Student: The target is an HTH cro/C1-type domain-containing protein from Flavobacterium: MLDFSSALYKILGDRIKDRRDSLGMSQTNLSEELKDLKRASISNIEKGRQHPPLDTIYRLCEALRLDIHTILPTYSEVLDYIEKNNSDNKIERFLDSLDVEDKLTFEKIKNLLNKDKK

The starting minibinder is: SAKEEAQEVLLMILSMLEEYHDNLEDDTDIEIEELEEAGEISEEEKEKKLEKIAVYKEYIAVLREFMSELKGNPDIDAKTFFSKNRGFFEKMLQ

Backbone model:
Amino acid sequence: MLDFSSALYKILGDRIKDRRDSLGMSQTNLSEELKDLKRASISNIEKGRQHPPLDTIYRLCEALRLDIHTILPTYSEVLDYIEKNNSDNKIERFLDSLDVEDKLTFEKIKNLLNKDKK
Amino acid sequence: SAKEEAQEVLLMILSMLEEYHDNLEDDTDIEIEELEEAGEISEEEKEKKLEKIAVYKEYIAVLREFMSELKGNPDIDAKTFFSKNRGFFEKMLQ
């Protein structure tokens, strides 16, 4: 199960990426504007792998011309995200409905996606 | 309904696979940049990593087409769609 912190920063990262994309900005363009954040850091923030401190979030918002209140999720949004990403019962029902060859393929996909999360 | 649930699950899995490969593409591109900056990559090594990036981009494009098709055609049965495209998923998993 995804914990609150991980879910929070995944949502934050998704919103940063979406805004950057909407402005037609590359990760490199954003990196150059911020000066002390390398492209790798921006990539990791967007993926939720790196948890930026509050002052970095402010600077990201300034560079993206975005109000910080639009990028930060509410408490309820984080809880909703956690609930939606706990879809194990639905996934197992789908898996159980598949024919044998499709089931084997779907299991490989599940293993690939679970390996990445660890 | 069970049909709607199955479609929801398939769209979620496709989205996760697309994200997985987008992350691989981006990580590999950054790795090339960092190794070049350090002078630690040969032309042969760089070409191999670029080939991986091209493959990831191909998979991302197909996964996006699948999601678009399912969203645009809500009557498509998710089980049938998955079975029809099993060959692609197996290729991707290699």

How does it sit?

Tutor: Binder helices 1 and 3 cover a hydrophobic target surface that includes Ile91, Phe94, Phe106, Ile109 and Leu113. Farther along helix 1, acidic side chains meet target Arg39, Lys47 and Arg49. All structures and effects on binding here are a prediction model's presumably sensible guesses, not measurements.

Student: With that design as the template, what does Y20K do?

Tutor: It scores far below the template. Binder Tyr20, in helix 1, rests against target Leu112 and Asp116. With lysine there, the binder cannot be placed reliably.

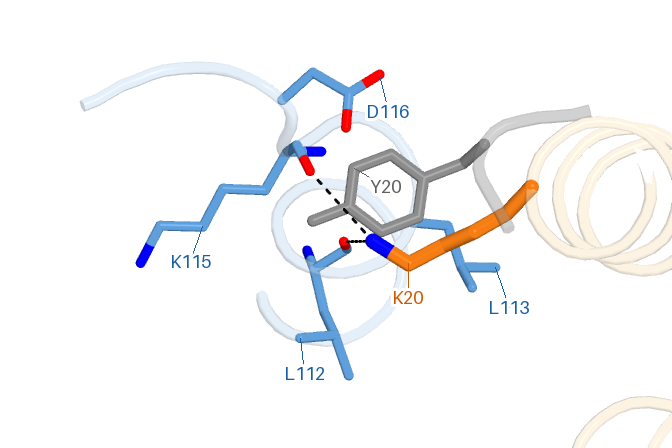
Y20K near target Leu112, Leu113, Lys115 and Asp116, with the old side chain gray, the new one orange and target residues blue. These views use one predicted model apiece and draw its polar contacts as dashes; the description keeps to bonds found in a majority of the models.

Student: And Y20Q?

Tutor: It scores about level, so Tyr20 stays. Glutamine keeps both contacts and hydrogen-bonds to target Asp116 and the Leu112 backbone, suggesting that an aromatic ring is optional.

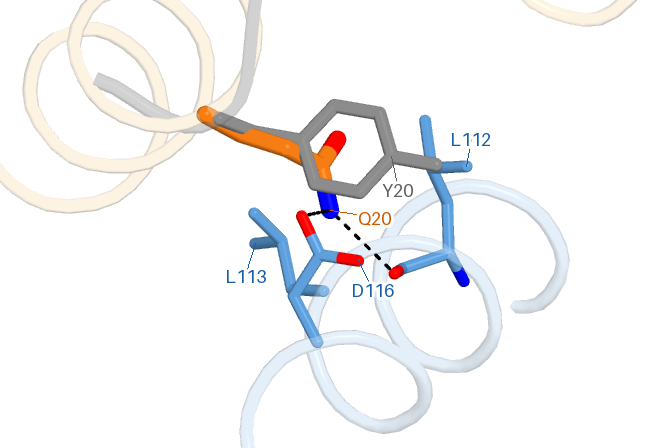
Y20Q beside target Leu112, Leu113 and Asp116.

Student: What about M12F/E51A/E90R?

Tutor: This variant outperforms in silico and becomes the template. In helix 3, Arg90 trades glutamate's links to target Thr105 and Lys108 for a salt bridge with Glu101. In helix 1, Phe12 keeps methionine's contact with target Ile91 but loses Ser87. Position 51, in helix 2, makes no lasting contact either way. No single mutation can take the credit.

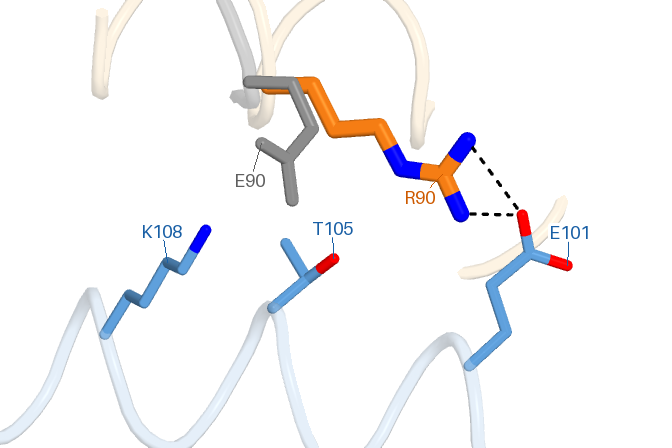
E90R with target Glu101, Thr105 and Lys108.

Student: How does M16I/L17I/E33Q fare?

Tutor: The calculation disfavors it. Both isoleucines retain the packing on target Leu113, and Ile17 on Ile109, while Gln33 turns a salt bridge with target Arg39 into a hydrogen bond. The lost charge or the beta-branching in helix 1 could be responsible.

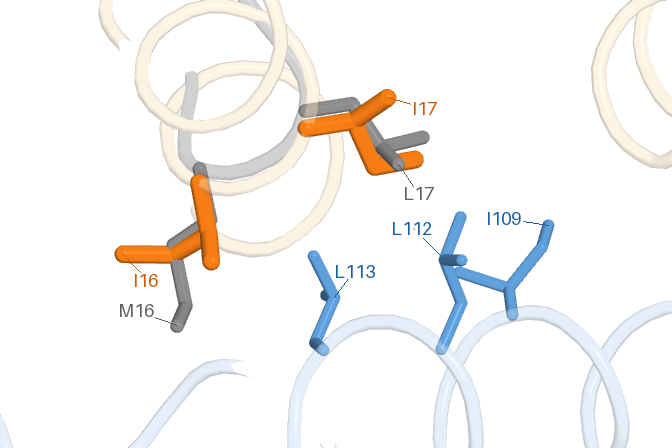
M16I and L17I by target Ile109, Leu112 and Leu113.

Student: What does Y20K do on this template?

Tutor: It underperforms badly in silico. Lys20 touches target Leu113 instead of Leu112 and Asp116, and binder Leu17 loses target Ile109. Lysine seems to unsettle the packing without gaining a salt bridge.

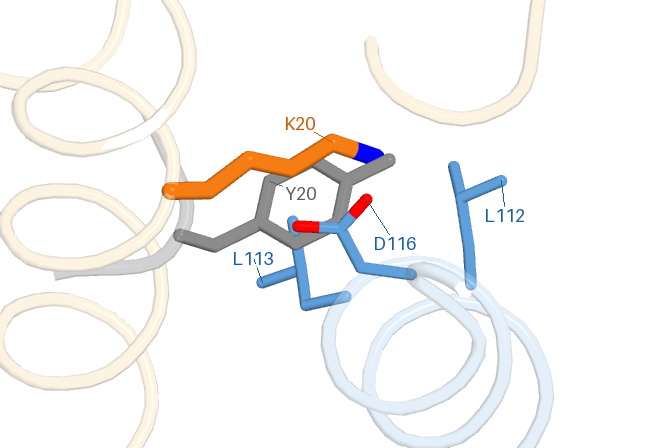
Y20K among target Leu112, Leu113 and Asp116.

Student: And E69Q?

Tutor: The calculation is indifferent, and the template stands. This helix 2 position has no persistent target contact, with or without its charge.

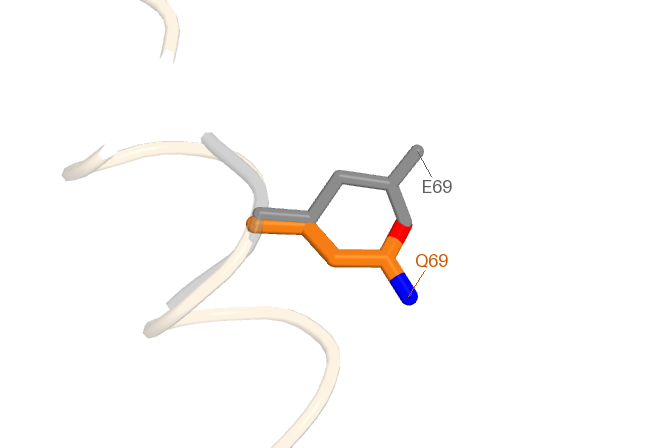
E69Q, with no target residue close enough to draw.

Student: What about K71S?

Tutor: It scores far below the template. Neither residue engages the target from this helix 2 site, yet binder Glu8 loses its salt bridge to target Lys90, and binder Leu17 leaves target Ile109. The effect may be indirect, since local contacts don't explain it.

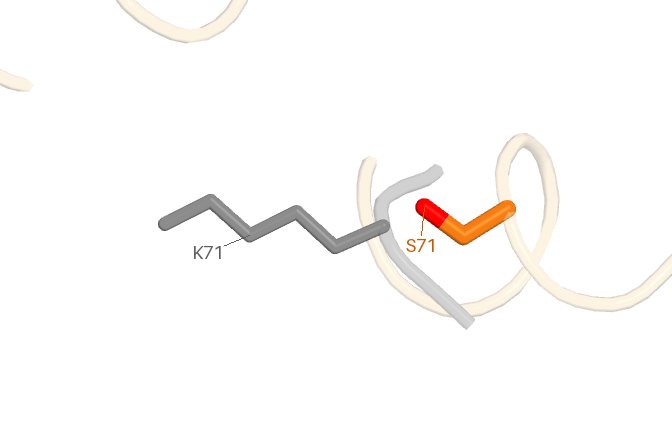
K71S, with the old binder laid onto the new pose and no target residue nearby.

Student: How does M16K do?

Tutor: It is favored by the calculation and joins the template. Lys16 lies against target Leu113, as methionine does, and adds a hydrogen bond to target Asn85. A long hydrocarbon stem with a polar tip plausibly suits this edge of the hydrophobic surface.

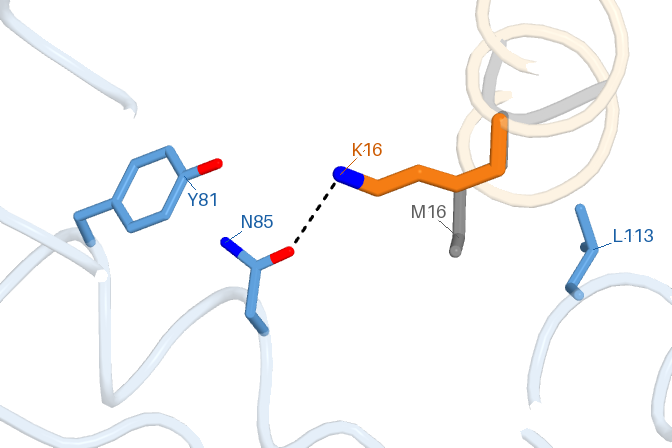
M16K with target Tyr81, Asn85 and Leu113.

Student: And V9I?

Tutor: The calculation strongly disfavors it. Valine and isoleucine both nestle against target Lys90, Ile91 and Phe94, so the contacts offer no explanation. Perhaps the site has little room for an extra carbon.

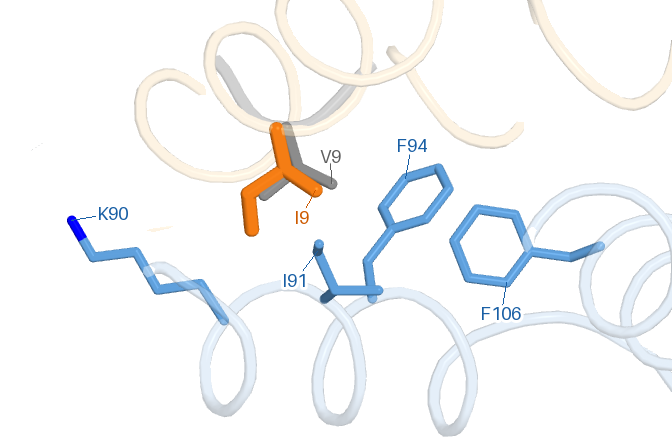
V9I against target Lys90, Ile91, Phe94 and Phe106.

Student: What comes of V9N/E33L/R90M?

Tutor: It underperforms by a wide margin in silico. Polar Asn9 loses target Ile91, as does binder Phe12. Leu33 gives up the salt bridge to target Arg39, and Met90 exchanges the one to target Glu101 for packing on Thr105. Any of these losses might matter.

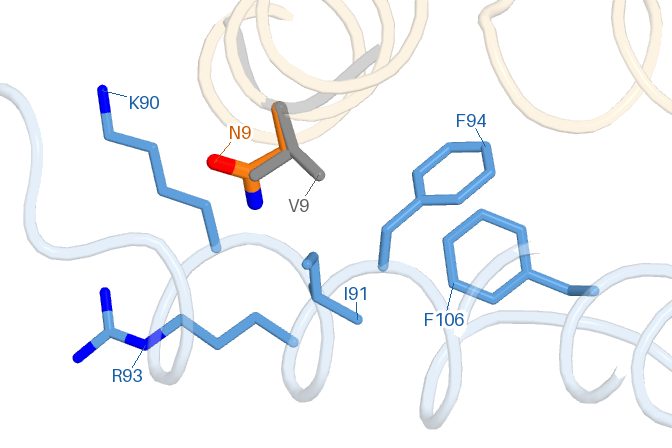
V9N near target Lys90, Ile91, Arg93, Phe94 and Phe106.

Student: What about A78F?

Tutor: It scores far below the template. Binder Ala78, in helix 3, only grazes target Phe94. Phenylalanine packs against it, but binder Phe12 loses target Ile91, so the added bulk may displace existing packing.

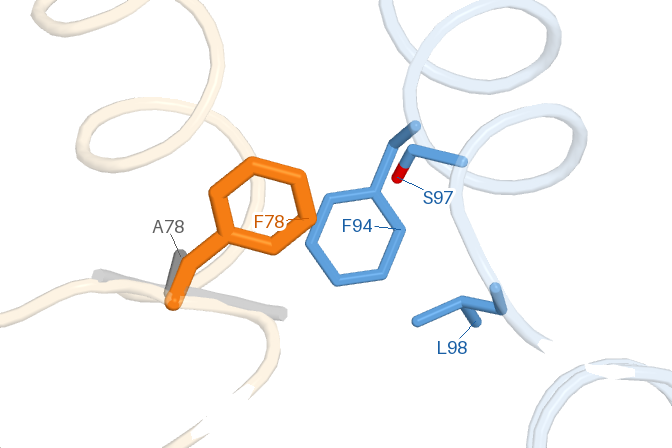
A78F beside target Phe94, Ser97 and Leu98.

Student: And F82N?

Tutor: That is heavily disfavored by the calculation. Binder Phe82 reaches from helix 3 to target Leu98, Asp102, Thr105, Phe106 and Ile109. Small, polar asparagine presumably cannot fill that space, and no dependable pose emerges.

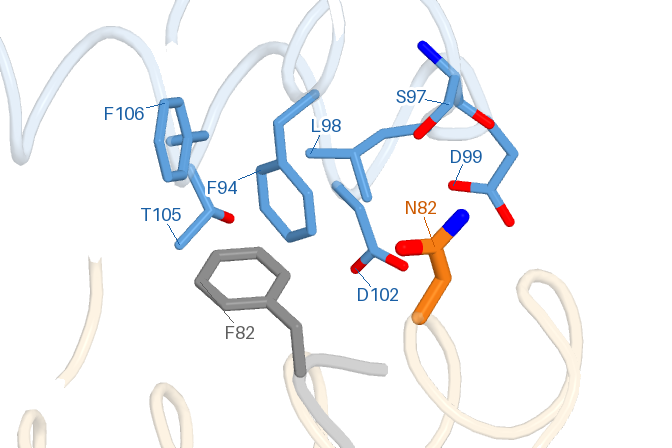
F82N laid onto the earlier pose, near target Leu98, Asp102, Thr105 and Phe106.

Student: How about I13D/K16W/F82N?

Tutor: This variant also scores far below the template, with no trustworthy pose. Asp13 puts a charge where isoleucine meets target Phe106 and Leu113, and Trp16 replaces the lysine bonded to target Asn85. F82N alone already loses the pose, so the other mutations cannot be judged.

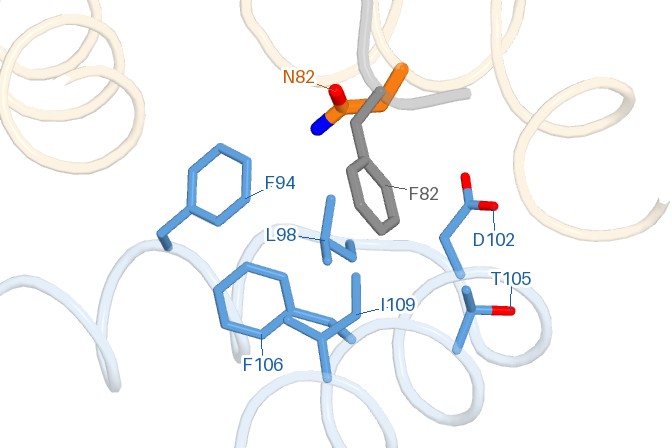
F82N in the triple variant, laid onto the earlier pose near target Leu98, Phe106 and Ile109.

Student: What does E19K do?

Tutor: It underperforms sharply in silico. Binder Glu19, in helix 1, pairs with target Lys10 but lies close to target Asp14. Lysine pairs with Asp14 instead, while binder Phe12 and Phe82 lose target Asn85 and Leu98, respectively. The new salt bridge apparently does not make up for what is lost.

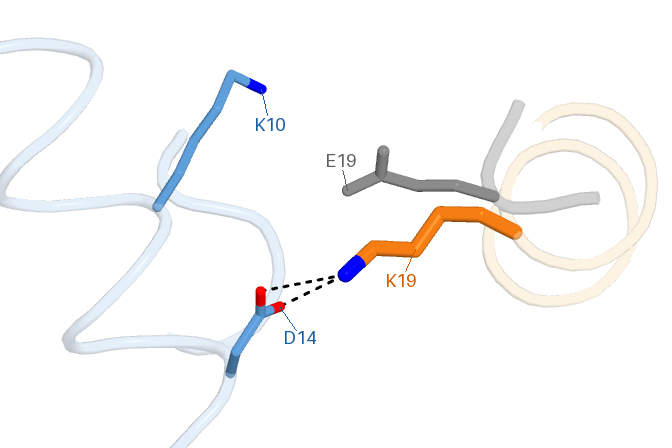
E19K with target Lys10 and Asp14.

Student: And L17K?

Tutor: It scores below the template. Lys17 keeps target Ile109 and gains a salt bridge to Asp116, but loses Leu113, and binder Tyr20 comes off target Leu112. Hydrophobic packing seems worth more here than a charge pair.

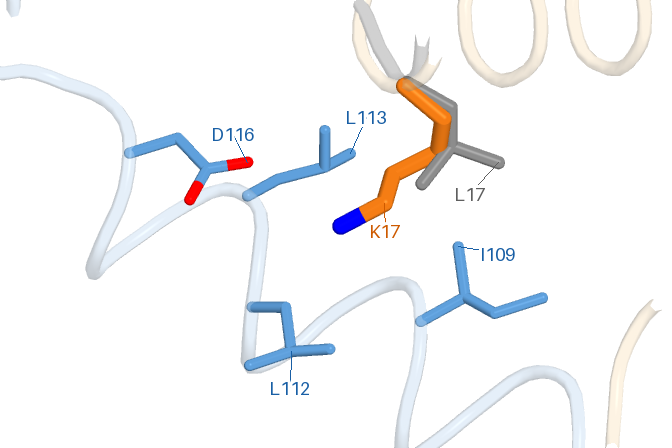
L17K among target Ile109, Leu112, Leu113 and Asp116.

Student: What about A6S?

Tutor: It roughly ties, and the template keeps Ala6. Both small side chains touch target Phe94 from early in helix 1, so a hydroxyl appears tolerated.

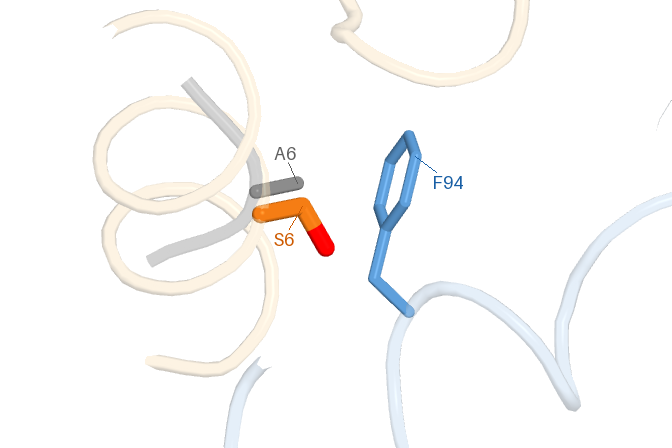
A6S next to target Phe94.

Student: How does E33W fare?

Tutor: It is disfavored by the calculation. Binder Glu33 forms a salt bridge with target Arg39, which tryptophan hardly reaches. Every variant lacking this acid underperforms, suggesting that the charge matters, though only this one isolates the position.

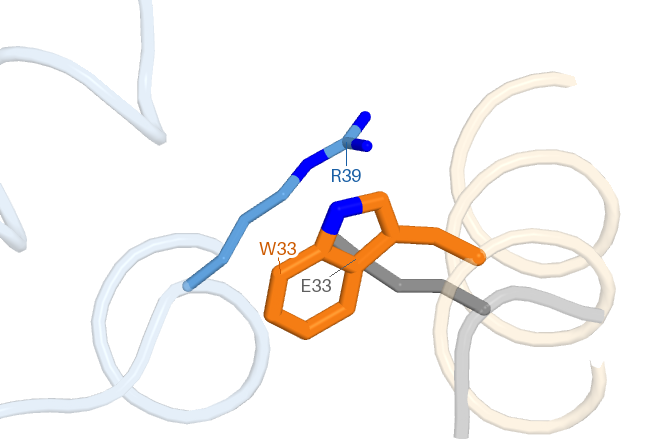
E33W beside target Arg39.

Student: And D26E?

Tutor: It scores above the template and is carried forward. Like aspartate, Glu26 in helix 1 hydrogen-bonds to target Gln27 and Ser43 and pairs with Lys47. It loses the salt bridge to target Arg39 and approaches the like-charged Glu46, while binder Glu19 no longer crowds target Asp14. The longer reach may ease the fit, but these mixed changes don't clearly explain the gain.

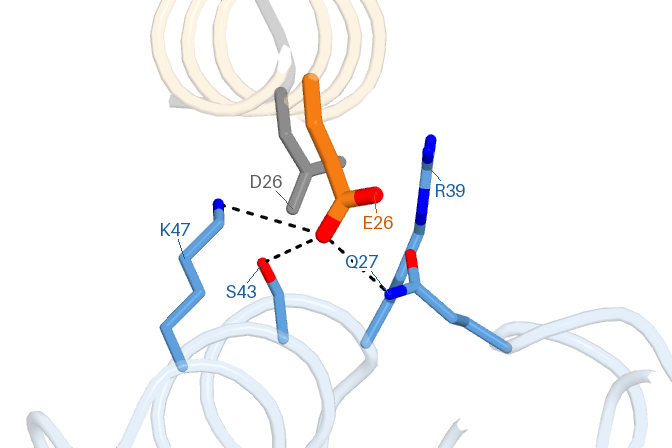
D26E with target Gln27, Arg39, Ser43 and Lys47.

Student: What does E26M do?

Tutor: It falls far below the template in silico. Methionine holds none of glutamate's partners. Binder Asn23 and Asp27 also lose their links to target Lys47, and binder Glu19 its bridge to target Lys10. An acid at position 26 probably anchors this whole polar patch.

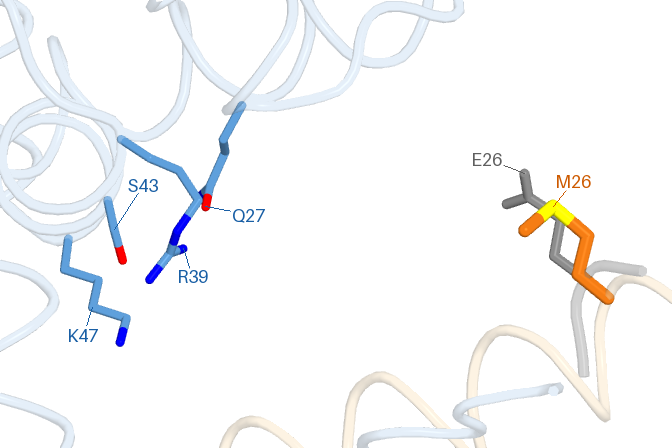
E26M with target Gln27, Arg39, Ser43 and Lys47.

Student: Which design is best overall?

Tutor: The one carrying M12F/M16K/D26E/E51A/E90R, which scores far above the start and has a confidently predicted interface: SAKEEAQEVLLFILSKLEEYHDNLEEDTDIEIEELEEAGEISEEEKEKKLAKIAVYKEYIAVLREFMSELKGNPDIDAKTFFSKNRGFFRKMLQ

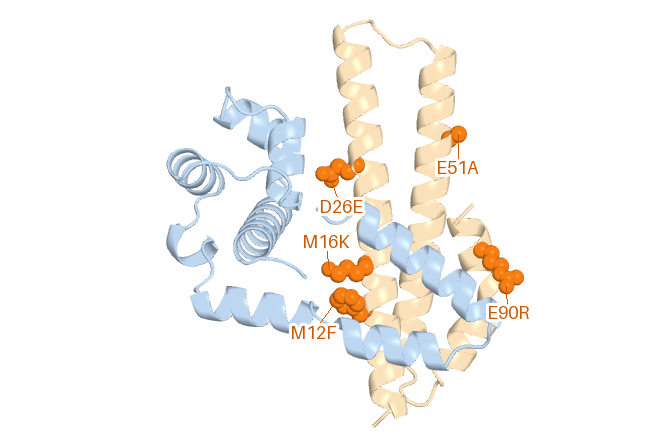
The final complex, with the target pale blue, the binder pale orange and side chains that differ from the start as orange spheres.

Student: So what does this target want from a binder?

Tutor: The predictions favor a closely fitted hydrophobic face, with binder Val9 against target Ile91 and Phe94, binder Leu17 against target Ile109 and Leu113, and binder Phe82 among target Leu98, Phe106 and Ile109. At the rim, they accept alanine or serine at binder position 6 and tyrosine or glutamine at 20. They prefer lysine at 16, although its hydrogen bond to target Asn85 is absent from the final model. Binder Phe12, Ala51 and Arg90 are supported only as a group.

They also favor acids along helix 1: Glu19 for target Lys10, Glu33 for target Arg39, and Glu26 for target Gln27, Ser43 and Lys47. They disfavor removing those charges, adding bulk at binder positions 9 or 78, and placing lysine at 17 or 20 or asparagine at 82. Serine at 71 is disfavored too, so a position outside the interface is not necessarily free to change.